Nanobody designs against a Moraxella CDI immunity protein

The target is a CDI immunity protein domain-containing protein from Moraxella, possibly a single domain of it: MNTIFNNIDVLDKFSTAKLFFNLVYQDNYFLTVIDYLIDRHGFVSDDIGCVFPDPDSYYEEDHFDGVRFFIGGQELTVSDDEFKNLLYEACEKYNKIHPNYNFFGTEPD

The starting design is a nanobody: QVKLEESGGGLVQAGGSLRLSCAASGRTDDLFAAGWFRQTPGKERELVAAIMMLGSSAHYADSVKGRFTISRDNAKSTVYLQMNSLKPEDTAVYYCAALDIIEREQYWGPGTQVTVSS

Numbering runs sequentially along each chain, without an antibody scheme. All structures and binding outcomes here are computed, and none is backed by experiment.

The nanobody sits across the target's helix from Lys84 to Lys96 and the loop after it. Binder Phe32, Ile101 and Ile102 gather around target Tyr88, while binder Ala33, Phe37, Ala50, Leu99 and Gln106 surround target Phe104. At the edges, binder Asp30 forms a salt bridge with target Lys84, and binder Arg104 pairs with target Asp35 and Asp39. Each design edits the incumbent, the best so far, and is compared with it.

1. Threonine goes in place of Ala50, a CDR2 residue resting against target Phe104. On the matter of this edit, predicted binding improves. Thr50 keeps that contact, and binder Ser57 now meets target Asn95. The slightly larger side chain probably fills spare room beside the ring. The edit is carried forward.

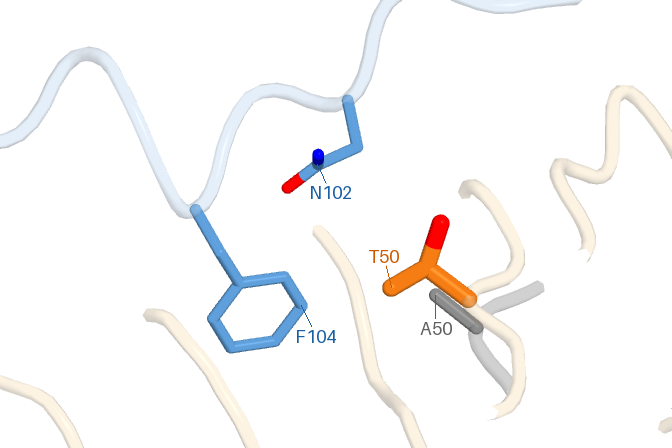
Threonine in place of Ala50 near target Asn102 and Phe104, with the old side chain gray, the new one orange and target residues blue. Throughout, dashed lines are the polar contacts of just the one model drawn; a bond that most other predictions lack is treated as absent in the text.

2. Leucine goes in place of Ala33 in CDR1, which also touches target Phe104. Once this edit is made, the predicted interaction is severely undermined. Leu33 still reaches the ring, but binder Ser57 leaves target Asn95. The site may be too tight for leucine, so alanine stays.

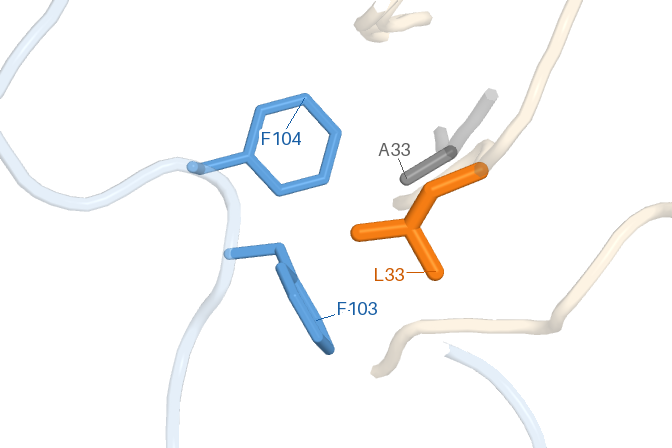
Leucine in place of Ala33, with target Phe103 and Phe104.

3. Glycine goes in place of Leu54, which in the incumbent lies against target Tyr88 and Glu89. This edit yields a much looser predicted binder, with no reliable placement on the target. Glycine removes nonpolar cover from the helix and may make CDR2 more flexible. The edit is dropped.

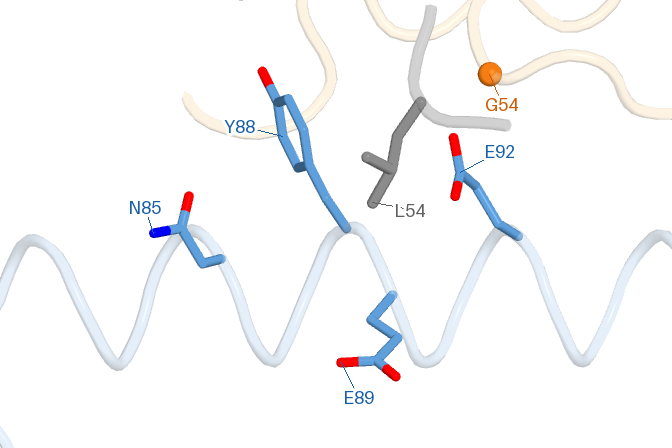
Glycine in place of Leu54, with target Asn85, Tyr88, Glu89 and Glu92.

4. Tryptophan goes in place of Phe32, the CDR1 residue nestled among target Tyr88, Cys91 and Phe103. For this variant, the interface is predicted to bind far worse, and the complex is uncertain. The double ring is probably too bulky for the space. The incumbent stands.

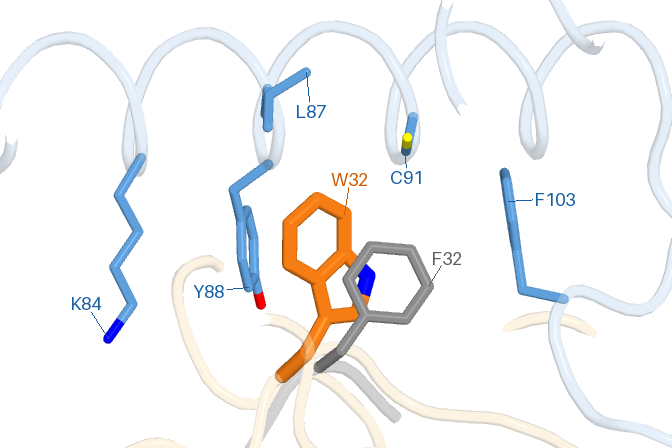
Tryptophan in place of Phe32, with target Tyr88, Cys91 and Phe103.

5. Valine goes in place of Ile102 in CDR3, which leans on target Tyr88. With this edit, the binder is expected to grip the target far worse. Val102 touches target Lys84 and Tyr88, but binder Arg104 loses its salt bridge to target Asp35, and binder Ser57 leaves target Asn95. A shorter side chain may seat CDR3 less well. Isoleucine is retained.

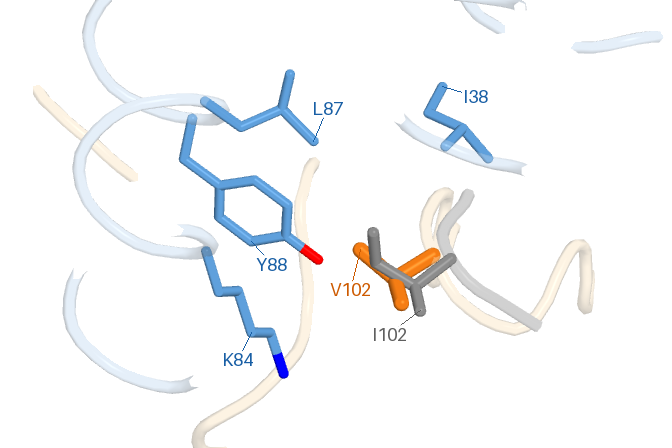
Valine in place of Ile102, with target Ile38, Lys84, Leu87 and Tyr88.

6. Leucine goes in place of Phe32, and phenylalanine in place of Met52. The former residues contact target Tyr88, Cys91 and Phe103, and target Cys91, Glu92, Asn95 and Phe103, respectively. With both edits, predicted binding improves. Leu32 gives up target Cys91, Phe52 keeps methionine's partners, and binder Ser57 leaves target Asn95. Shrinking one side chain may make room for the neighbouring ring, though neither edit can be credited alone. Both are carried forward.

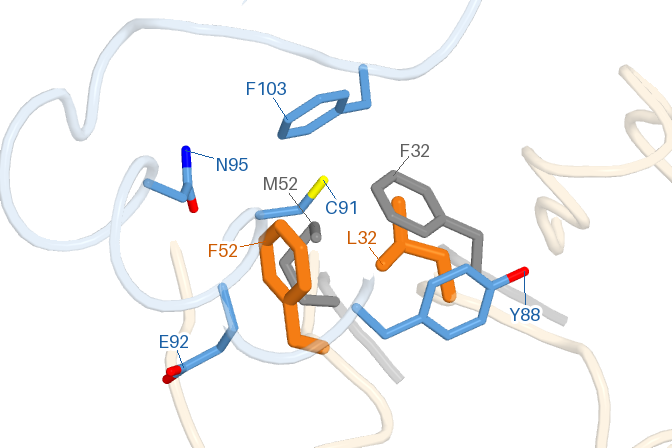
Leucine in place of Phe32 and phenylalanine in place of Met52, with target Tyr88, Cys91, Glu92, Asn95 and Phe103.

7. Proline goes in place of Ala98, which only grazes target Phe104, and aspartate in place of Arg104, which pairs with target Asp35 and Asp39 and lies on Ile38. Once these edits are made, the predicted interaction is badly undermined, leaving no dependable binding position. Aspartate would face like charges, and proline could distort the base of CDR3; either may be responsible. Neither is kept.

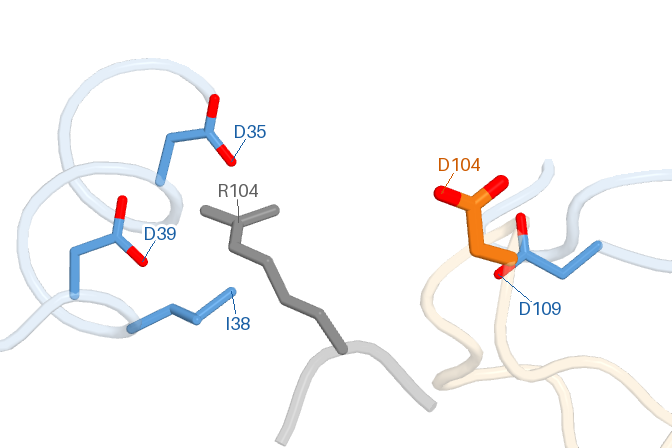
Aspartate in place of Arg104, laid onto the earlier pose, with target Asp35, Ile38 and Asp39.

8. Leucine goes in place of Ile102, which now touches target Leu87 and Tyr88. This edit yields a tighter predicted binder. Leu102 adds target Ile38 and Lys84 to those partners, and binder Trp108 meets target Glu107. Branching farther from the backbone seems to let the same volume reach across both helices. This design becomes the incumbent.

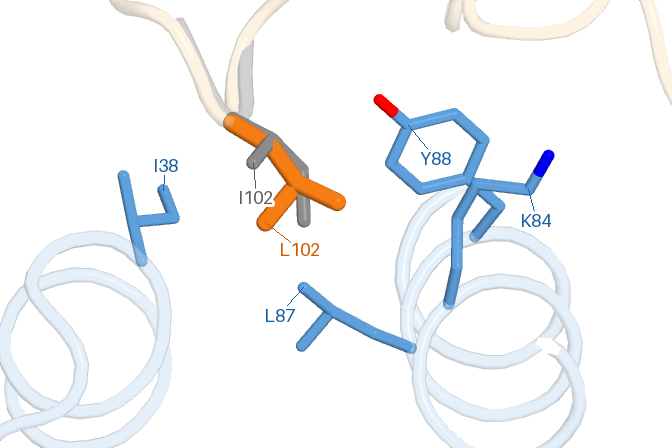
Leucine in place of Ile102, with target Ile38, Lys84, Leu87 and Tyr88.

9. Lysine goes in place of Glu105, a CDR3 residue with no lasting target contact. For this variant, the interface is predicted to bind about the same. Lys105 finds no steady partner either, and binder Leu54 slips off target Glu89. Charge seems to matter little here, and the incumbent stands.

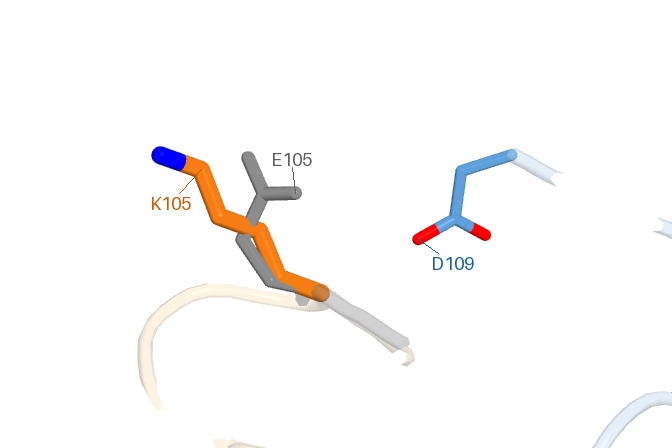
Lysine in place of Glu105, with target Asp109.

10. Leucine goes in place of Gly35 in CDR1, which just brushes target Phe104. With this edit, the modelled grip is far worse and the binder's position is uncertain. The absence of a side chain probably leaves room that the target's ring needs. Glycine stays.

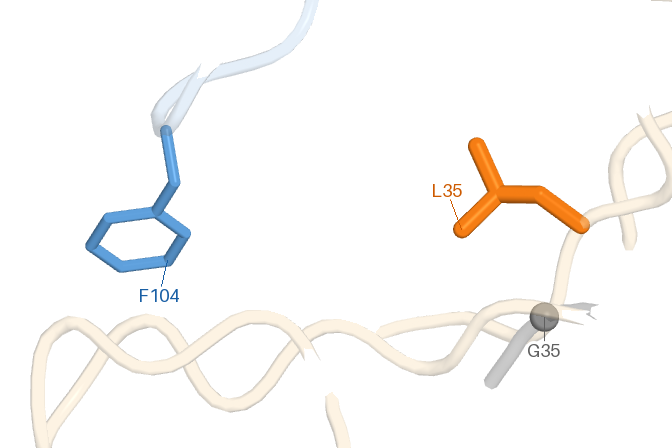
Leucine in place of Gly35, with target Phe104.

11. Glycine goes in place of Phe52, which covers target Cys91, Glu92, Asn95 and Phe103, and threonine in place of Ala58, which has no regular partner. On the matter of this pair, predicted binding suffers greatly. The binder shifts: Gly52 only skims target Asn85 and Tyr88, and Thr58 remains unengaged. Binder Asp30 loses its bonds to target Lys84 and Tyr88, while binder Leu31 and Met53 move onto that lysine. Removing the ring is the likelier cause, though it is not isolated. Both edits are dropped.

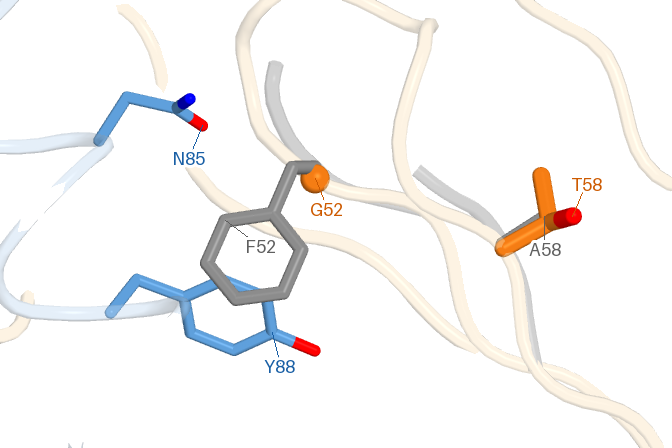
Glycine in place of Phe52 and threonine in place of Ala58, with the old binder laid onto the new pose beside target Asn85 and Tyr88.

12. Tyrosine goes in place of Leu102, which sits among target Ile38, Lys84, Leu87 and Tyr88. Once this edit is made, the predicted interaction is sharply weakened, and no convincing complex forms. A long, rigid ring with a polar tip probably cannot fit this recess. Leucine stays.

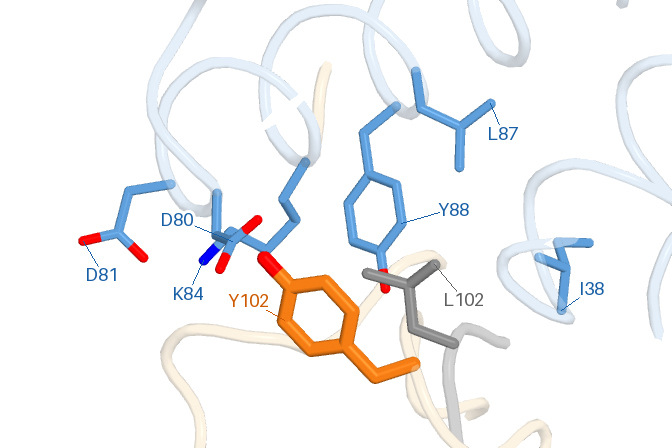
Tyrosine in place of Leu102, laid onto the earlier pose, with target Ile38, Lys84, Leu87 and Tyr88.

13. Isoleucine goes in place of Phe52, the ring against target Cys91, Glu92, Asn95 and Phe103. This edit yields a far looser predicted binder, with no trustworthy placement. Since methionine and phenylalanine both span this patch, isoleucine may be too short or branch too near the backbone. It is not kept.

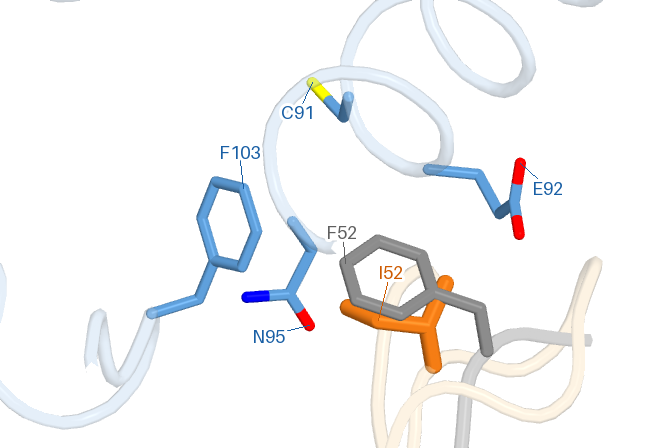
Isoleucine in place of Phe52, with target Cys91, Glu92, Asn95 and Phe103.

14. Phenylalanine goes in place of Leu54, beside target Tyr88 and Glu89, and serine in place of Leu102, in the recess by target Ile38 and Leu87. For this variant, the interface is predicted to bind far worse, and its arrangement is unresolved. Serine would leave the nonpolar recess underfilled, but the new ring may also contribute. The incumbent stands.

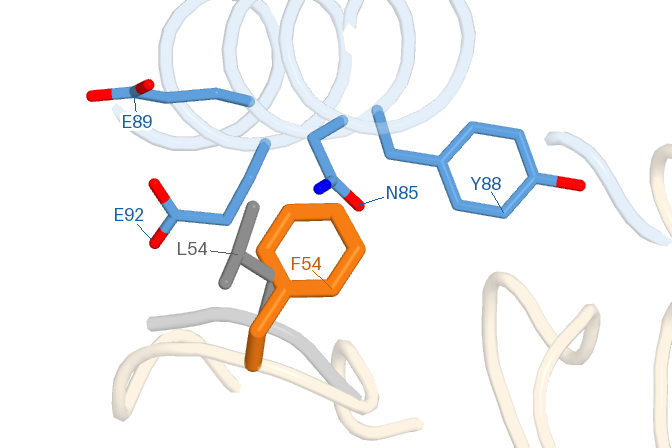
Phenylalanine in place of Leu54, laid onto the earlier pose, with target Asn85, Tyr88, Glu89 and Glu92.

15. Valine goes in place of Leu54, on target Tyr88 and Glu89, and tyrosine in place of Ser57, which touches target Lys96 and makes a backbone hydrogen bond with Glu92. With these edits, the predicted grip is about the same. Val54 keeps only target Tyr88, while Tyr57 retains serine's contacts and adds target Asn95. Binder Leu102 loses target Leu87, and binder Gln106 loses target Gly105. Gains and losses may cancel, and neither edit is carried forward.

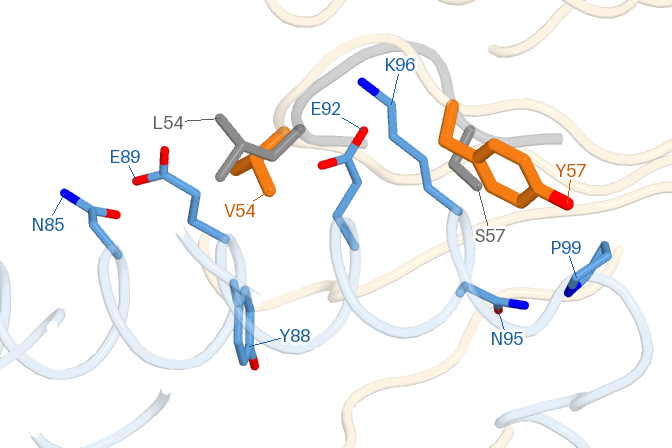
Valine in place of Leu54 and tyrosine in place of Ser57, with target Tyr88, Glu89, Glu92, Asn95 and Lys96.

16. Glycine goes in place of Leu54 and aspartate in place of Leu102, both leucines bordering target Tyr88. On the matter of this pair, predicted binding suffers heavily, and the docking is uncertain. Gly54 alone has a similar effect in design 3, so aspartate's share is unknown, although burying a charge beside target Ile38 and Leu87 should be costly. Both leucines stay.

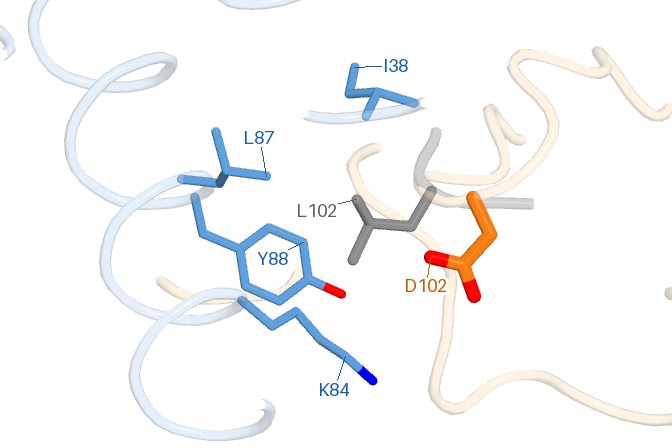
Aspartate in place of Leu102, with target Ile38, Lys84, Leu87 and Tyr88.

17. Glycine goes in place of Asp100, now only lightly touching target Tyr88, and glutamine in place of Arg104, the partner of target Asp35 and Asp39. Once these edits are made, the predicted interaction is greatly undermined, with no settled position for the binder. Glutamine cannot form the salt bridges, and glycine may loosen CDR3; the effects cannot be separated. Both are dropped.

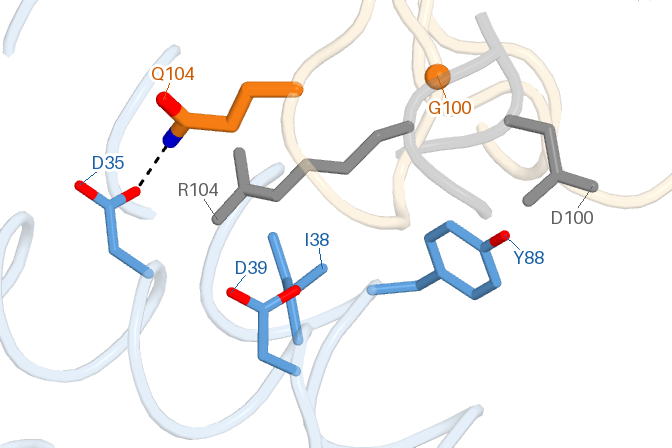
Glutamine in place of Arg104 and glycine in place of Asp100, with target Asp35, Ile38, Asp39 and Tyr88.

18. Glycine goes in place of Ser56 in CDR2, which has only glancing contact with target Glu92. This edit yields a tighter predicted binder. Gly56 makes a backbone hydrogen bond with that glutamate, and binder Asp30 settles against target Lys84, while binder Trp108 leaves target Glu107. Glycine probably lets the turn present its backbone to the carboxylate. The edit is kept.

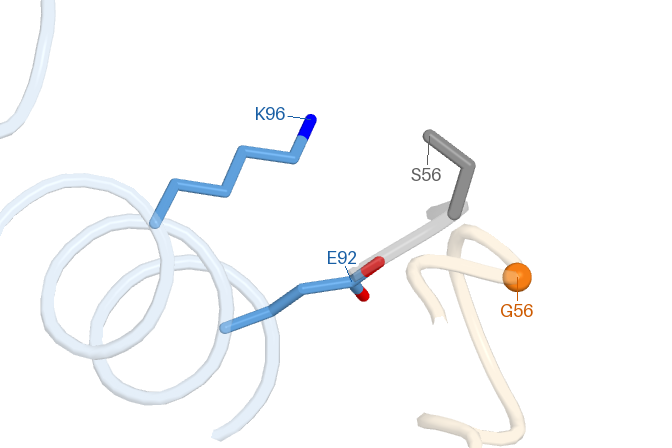
Glycine in place of Ser56, with target Glu92 and Lys96.

Design 18 is the best overall, carrying Leu32, Thr50, Phe52, Gly56 and Leu102. Its interface is confidently modelled, and it is predicted to bind far better than the starting design.

Its sequence is: QVKLEESGGGLVQAGGSLRLSCAASGRTDDLLAAGWFRQTPGKERELVATIFMLGGSAHYADSVKGRFTISRDNAKSTVYLQMNSLKPEDTAVYYCAALDILEREQYWGPGTQVTVSS

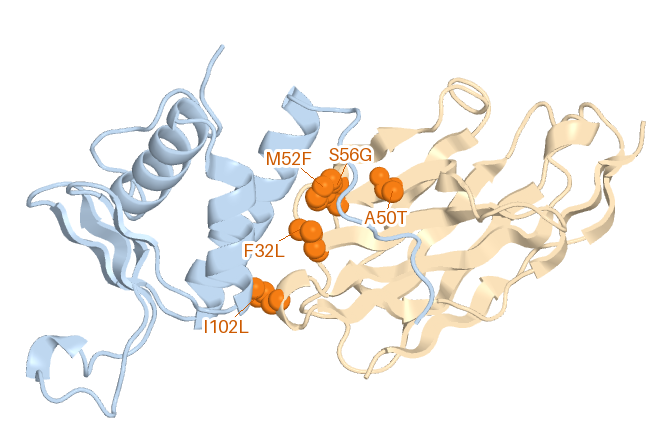
The final complex, with the target pale blue, the binder pale orange and side chains that differ from the start as orange spheres.

The predictions favor closely fitted nonpolar side chains around target Tyr88, Phe103 and Phe104. On the binder, that means leucine at 102, reaching toward target Ile38 and Leu87, and phenylalanine at 52 together with leucine at 32. Position 54 appears to need some nonpolar bulk. Around target Phe104, threonine suits binder position 50, while Ala33 and Gly35 are best left small.

At the rim, the predictions favor glycine at binder position 56, whose backbone joins those of Gly55 and Ser57 in bonding to target Glu92. They also favor keeping binder Asp30 opposite target Lys84 and binder Arg104 opposite target Asp35 and Asp39, although neither is edited alone. The binder edits they most clearly disfavor are tryptophan at 32, leucine at 33 or 35, isoleucine at 52, glycine at 54, and valine or tyrosine at 102.